# Point mutations in a minibinder against a Paraburkholderia helix-turn-helix protein

The target was a helix-turn-helix family protein from Paraburkholderia, possibly a single domain of it.

Target sequence: MSASLKGPDPSTPLVSLRDVLAFNVRSYRVAKMLSQEQLGFAAGLDRTFVSQVERARVNVSVDNIERLAVALDVAGSDLLKVPHPE

Starting binder sequence: SYEERERSYMEAILPLFLIARKHFEEGSPESLRRAALAFGRFATLSARAARELGMSVEELLRKVAERYGSMSLEEARELARRVDEYMARQQ

Structure prediction before any mutation:
Amino acid sequence: MSASLKGPDPSTPLVSLRDVLAFNVRSYRVAKMLSQEQLGFAAGLDRTFVSQVERARVNVSVDNIERLAVALDVAGSDLLKVPHPE
Amino acid sequence: SYEERERSYMEAILPLFLIARKHFEEGSPESLRRAALAFGRFATLSARAARELGMSVEELLRKVAERYGSMSLEEARELARRVDEYMARQQ
């Protein structure tokens, strides 16, 4: 199984909203069994851009958050919600 | 390879269709908005995939239907009509 299908480390410190978005996009993507390439296809975004989102290395527009949310079948607010520890 | 790319496209196309159908079935105003967005992505991705794979959209969607069995070309056409009707009412 490739590293791209491994969920985020639940102990990852989430300091910025970019960190929160990165964590949530990766978490939902892996839960849907989608590769970064497949999420990119579904959202109309390059695989490289998806990779940068998941690494918290890029500013993500509201429109691109919506594209990701549609592809992952979640609300845009779910992507920006700080995950709670279980 | 061409076969890996074809499969990757088909695996991204099918969930978008299913998301759109689910939200049309739910029918609330918010669900209908989400259905239209998901169907738009489905249609755009299908057209791009068909172009890059050298086939028609109809041929591609028929392959998706045959491989997975959870959608049909007739259903995709019906959802397209429903999206058109929904969009006309928003205008």

All structures, and all judgments of whether a mutation helped, harmed or preserved binding, came from computation rather than measurement.

## Ala38 to Lys

Ala38, in the binder's second helix, only grazed the target's Val70. Predicted binding was greatly reduced with lysine here, so the starting design remained the incumbent. The mutant could not be placed reliably on the target, probably because a long, charged side chain was hard to accommodate beside the nonpolar valine.

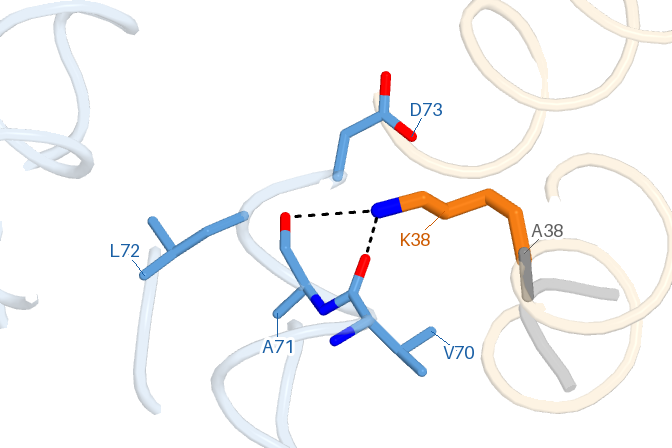
Ala38 to Lys near target Val70, Ala71, Leu72 and Asp73, with the old side chain gray, the new one orange and target residues blue. Throughout, dashed lines are the polar contacts of just the one model drawn; the description keeps to bonds found in a majority of the models.

## Glu11 to Asp

Glu11, in the binder's first helix, formed a hydrogen bond with target Gln38. Shortening it to aspartate left predicted binding essentially unchanged, and the incumbent was kept. Asp11 made the same bond, suggesting that either carboxylate could reach the glutamine.

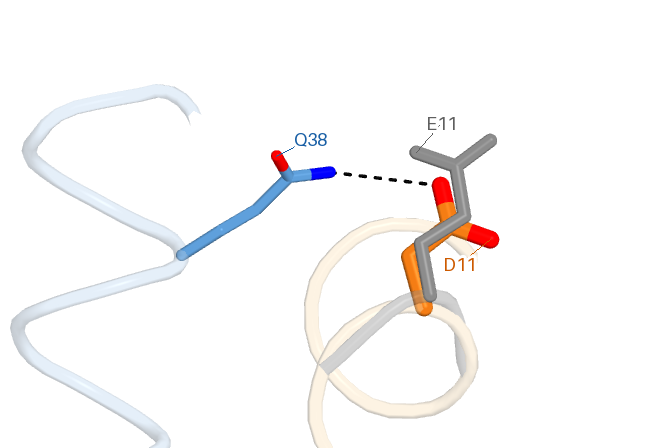
Glu11 to Asp beside target Gln38.

## Leu45 to Trp

The binder's Leu45, in the second helix, rested against target Phe41. The tryptophan mutant scored far below the incumbent and was discarded. No dependable binding arrangement emerged. The bulky indole probably needed more room than was available beside the phenylalanine ring.

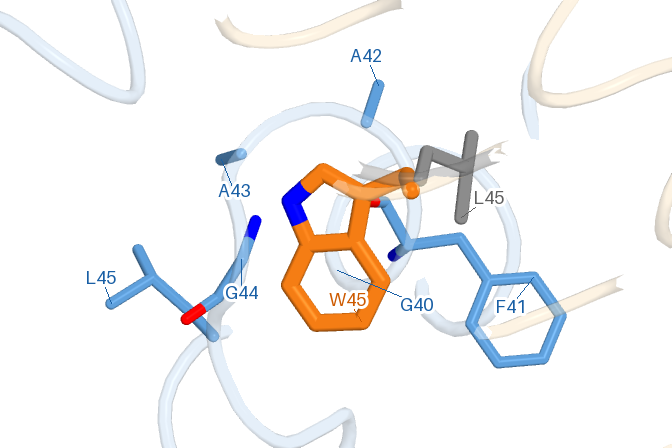
Leu45 to Trp, laid onto the earlier design's pose, with target Gly40, Phe41, Ala42, Ala43 and Gly44.

## Tyr9 to Leu

Tyr9 lay against target Phe41 from the binder's first helix. Mutation to leucine was predicted to destabilize the complex severely and was rejected. The mutant's position on the target was uncertain. Leucine is hydrophobic, but it may have been a poor substitute for a broad aromatic face next to another ring.

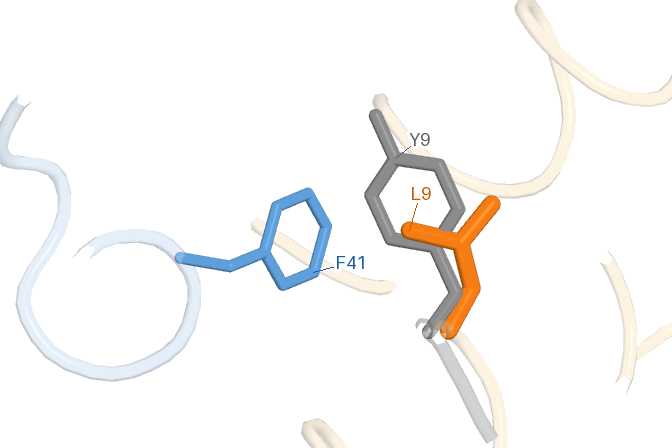
Tyr9 to Leu beside target Phe41.

## His23 to Gln

His23, in the binder's first helix, was hydrogen-bonded to Asp73 in a target loop. With glutamine, predicted binding was weaker, and the incumbent stood. Gln23 kept the bond, while binder Arg34 lost its salt bridge to Asp73 and touched target Ala75 instead. These shifts did not establish a cause, but the compact, rigid imidazole may have suited the site better than a flexible amide.

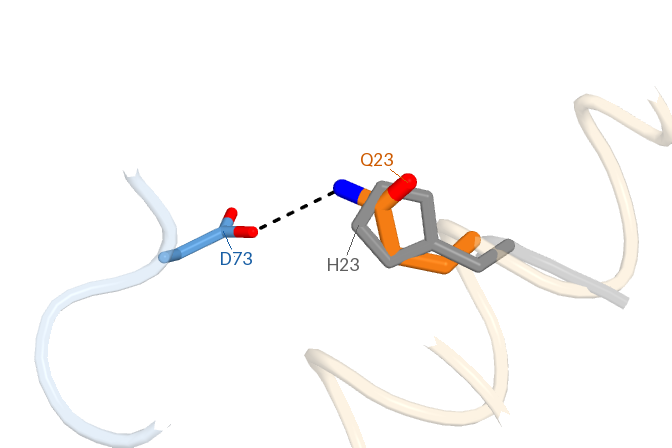
His23 to Gln beside target Asp73.

## Met87 to Arg

Met87, in the binder's fourth helix, had no persistent contact with the target. The arginine mutant scored above the starting design and became the incumbent. Arg87 made no lasting contact either, so the interface did not explain the gain. An indirect effect on the binder's fold or overall charge was possible.

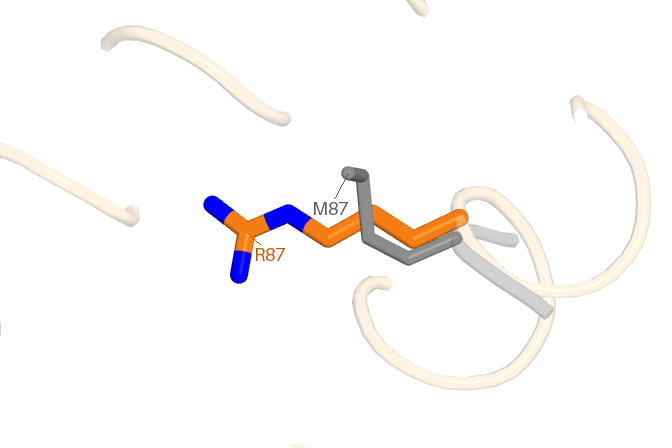
Met87 to Arg, with no target residue close enough to be drawn.

## Leu37 to Ala

From the binder's second helix, Leu37 leaned on target Glu66 and Val70. Truncation to alanine reduced predicted binding and was not retained. Ala37 still touched Val70 but no longer reached Glu66, which suggested that leucine's coverage of both residues was useful.

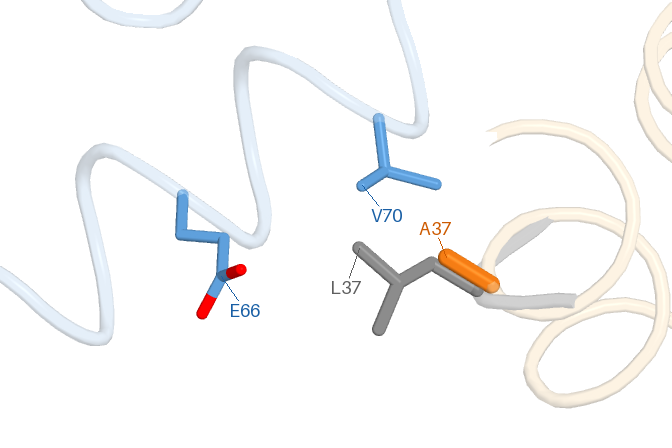
Leu37 to Ala with target Glu66 and Val70.

## Ile19 to Leu

Ile19, in the binder's first helix, sat against target Asp73. Its isomer leucine was strongly disfavored by the calculation, leaving the incumbent in place. No trustworthy complex was obtained. Because size and hydrophobicity were preserved, the site probably depended on isoleucine's particular shape, which branches close to the backbone.

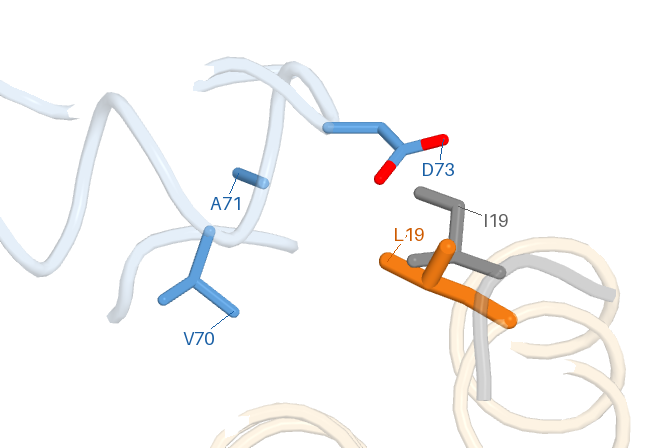
Ile19 to Leu near target Val70, Ala71 and Asp73.

## Ile19 to Arg

The same binder isoleucine, in contact with target Asp73, was next mutated to arginine. Predicted binding was much weaker, and Ile19 was kept. This mutant also lacked a well-defined placement. Although arginine can pair with aspartate, the two mutants together suggested that a close steric fit mattered more here than complementary charge.

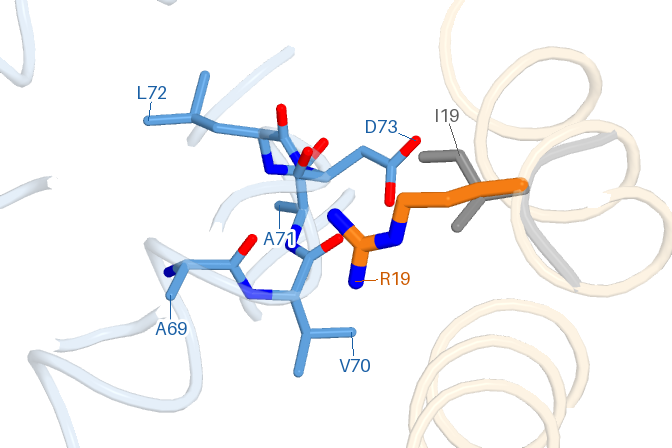
Ile19 to Arg, laid onto the earlier design's pose, with target Ala69, Val70, Ala71, Leu72 and Asp73.

## Leu37 to Ile

Binder Leu37, which spanned target Glu66 and Val70, was changed to isoleucine. The mutant scored below the incumbent and was set aside. Like alanine, isoleucine retained Val70 and lost Glu66. A new hydrogen bond from binder Arg34 to the backbone of target Val74 apparently did not compensate. Leucine, which branches farther from the backbone, seemed better shaped to cover both residues.

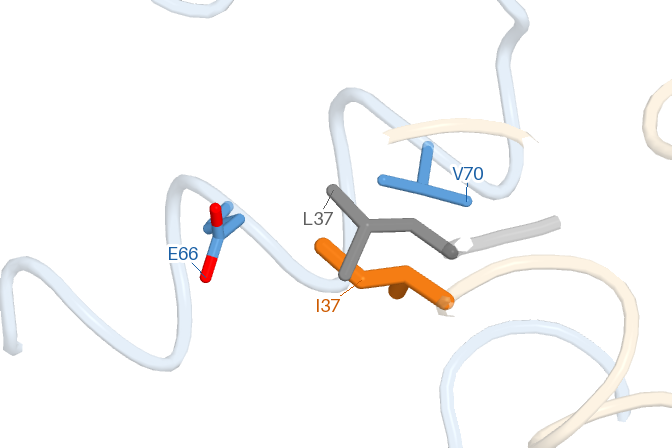
Leu37 to Ile with target Glu66 and Val70.

## Arg34 to Val

Arg34, in the binder's second helix, formed a salt bridge with target Asp73. Predicted binding was about the same with valine, and the incumbent was not replaced. Val34 had no consistent target contact, so the bridge appeared dispensable, perhaps because binder Lys22 and His23 also served that aspartate. Its loss was therefore unlikely to explain the earlier Gln23 result by itself.

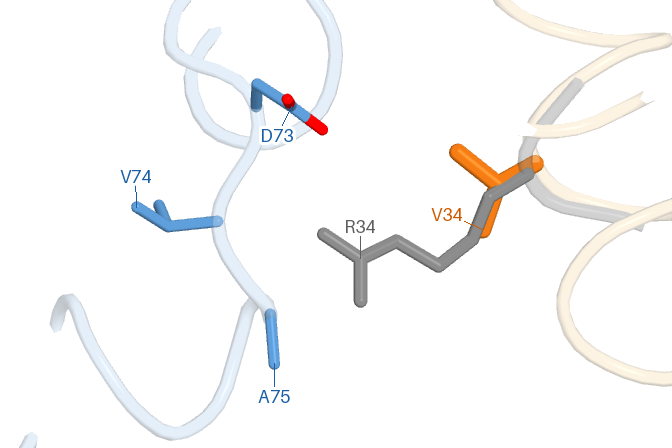
Arg34 to Val near target Asp73, Val74 and Ala75.

## Arg41 to Asn

The binder's Arg41, in the second helix, donated a hydrogen bond to the backbone of target Ala42 and lay near the similarly charged target Arg67. Asparagine was neither favored nor disfavored by the calculation, so arginine stayed. Asn41 preserved the backbone bond without the neighboring positive charges. Either that repulsion was minor, or its relief was offset by the loss of a longer side chain.

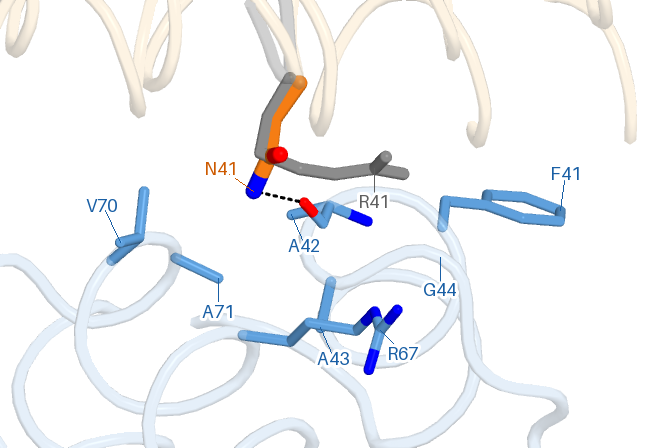
Arg41 to Asn with target Phe41, Ala42, Ala43, Gly44, Arg67 and Val70.

## Ala12 to Glu

Ala12, in the binder's first helix, nestled against target Phe41. Glutamate was predicted to destabilize the complex greatly and was not carried forward. The calculation found no convincing way to dock the mutant. A larger, charged group probably crowded this close contact and would have been costly to shield from water.

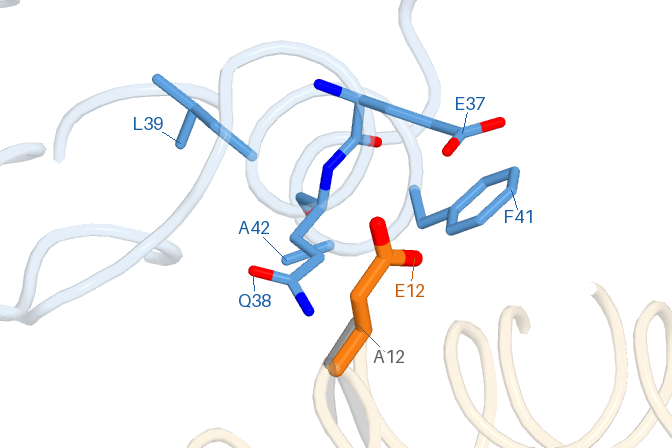
Ala12 to Glu, laid onto the earlier design's pose, with target Glu37, Gln38, Leu39, Phe41 and Ala42.

## His23 to Tyr

Binder His23, a hydrogen-bond partner of target Asp73, was mutated to tyrosine. This mutant scored far below the incumbent, which was retained. Its orientation on the target was unresolved. Tyrosine can donate a hydrogen bond, but from much farther out. Together with the glutamine mutant, this suggested that the site was sensitive to the donor's size and geometry.

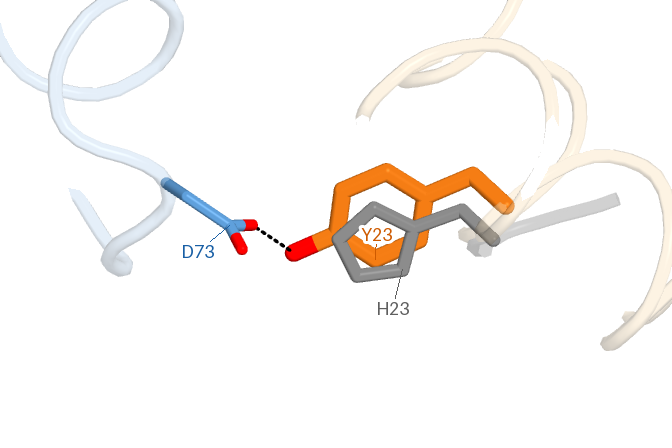
His23 to Tyr beside target Asp73.

## Leu45 to Ala

Binder Leu45, which bore on target Phe41, was trimmed to alanine. Predicted binding was improved, and this mutant, also carrying Arg87, became the incumbent. Ala45 still touched Phe41, and new contacts appeared along the binder's first helix: Ser8 formed a backbone hydrogen bond with target Gln38, Ile13 met Phe41, and Leu16 reached target Ala71. The smaller residue probably let the binder settle more closely, consistent with the penalty for tryptophan.

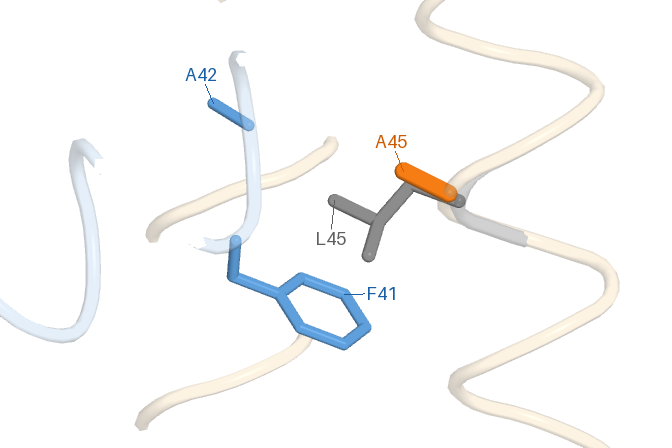
Leu45 to Ala with target Phe41 and Ala42.

## Pro15 to Met

Pro15 lay within the binder's first helix and made no sustained target contact. Methionine was predicted to stabilize the complex and joined Ala45 and Arg87 in the new incumbent. Met15 lay against target Lys32 and Leu34, and binder Arg41 gained contact with target Val70. Meanwhile, binder Ala12 and Leu16 lost contact with target Gln38 and Ala71, respectively. The benefit may have come from added nonpolar packing, from a more regular helix without proline, or from both.

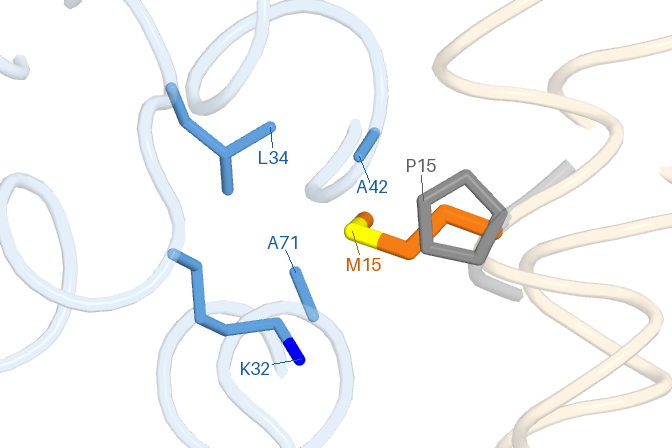
Pro15 to Met with target Lys32, Leu34, Ala42 and Ala71.

## Ile13 to Leu

Ile13, in the binder's first helix, now adjoined target Phe41. Exchanging it for leucine left predicted binding effectively unchanged, and isoleucine was kept. Leu13 maintained the contact, so this position seemed less sensitive to branching than binder positions 19 and 37.

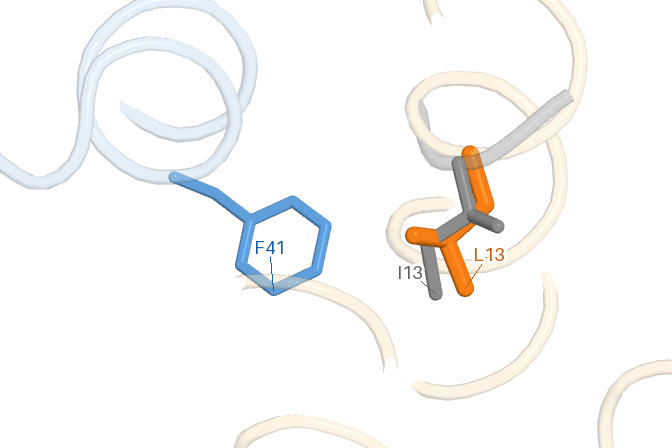
Ile13 to Leu beside target Phe41.

## Ser46 to Leu

Ser46, in the binder's second helix, did not regularly touch the target. The leucine mutant scored about level with the incumbent and was not adopted. Leu46 also stayed clear of the target, so the added hydrophobic surface presumably had nothing to offer the interface.

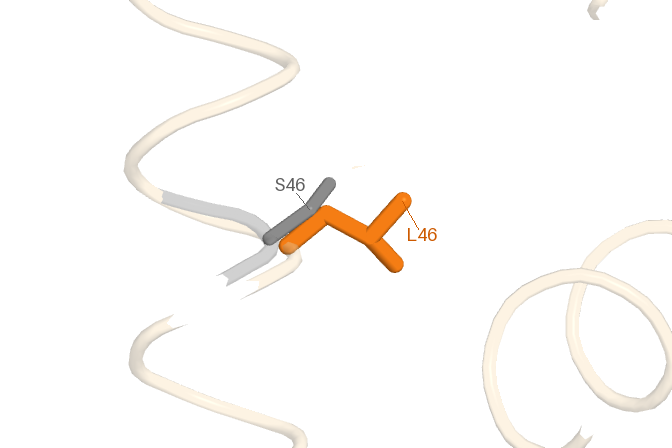
Ser46 to Leu, with no target residue close enough to be drawn.

## Final design and interface preferences

The best design combined Pro15 to Met, Leu45 to Ala and Met87 to Arg. Its predicted binding was much stronger than that of the starting design, and its interface was modelled with confidence.

Final binder sequence: SYEERERSYMEAILMLFLIARKHFEEGSPESLRRAALAFGRFATASARAARELGMSVEELLRKVAERYGSMSLEEARELARRVDEYRARQQ

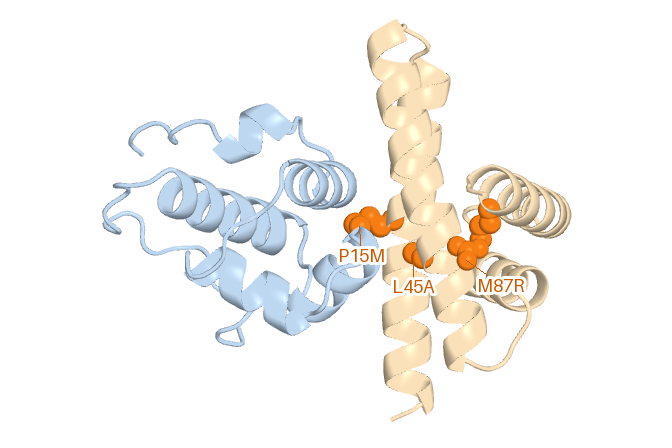
The final complex, with the target pale blue, the binder pale orange and side chains that differ from the start as orange spheres.

The binder's first two helices carried the interface. Around target Phe41, the predictions favored aromatic Tyr9, small alanines at binder positions 12 and 45, and either isoleucine or leucine at 13. Methionine at binder position 15 extended the packing to target Lys32 and Leu34, while Leu37 best covered target Glu66 and Val70. At target Asp73, the calculation preferred Ile19 and His23 to every alternative tried.

Other polar positions on the binder were more forgiving. Glutamate or aspartate at 11 served target Gln38, arginine or asparagine at 41 bonded to the backbone of target Ala42, and the Arg34 salt bridge could be given up. Arg87 was favored for reasons the contacts did not reveal.

Overall, the predictions favored close, well-shaped packing over additional charge pairs. They argued against bulk at binder position 45, long charged side chains at 12, 19 and 38, and losing the ring at 9. Even exchanges between leucine and isoleucine were disfavored at 19 and 37.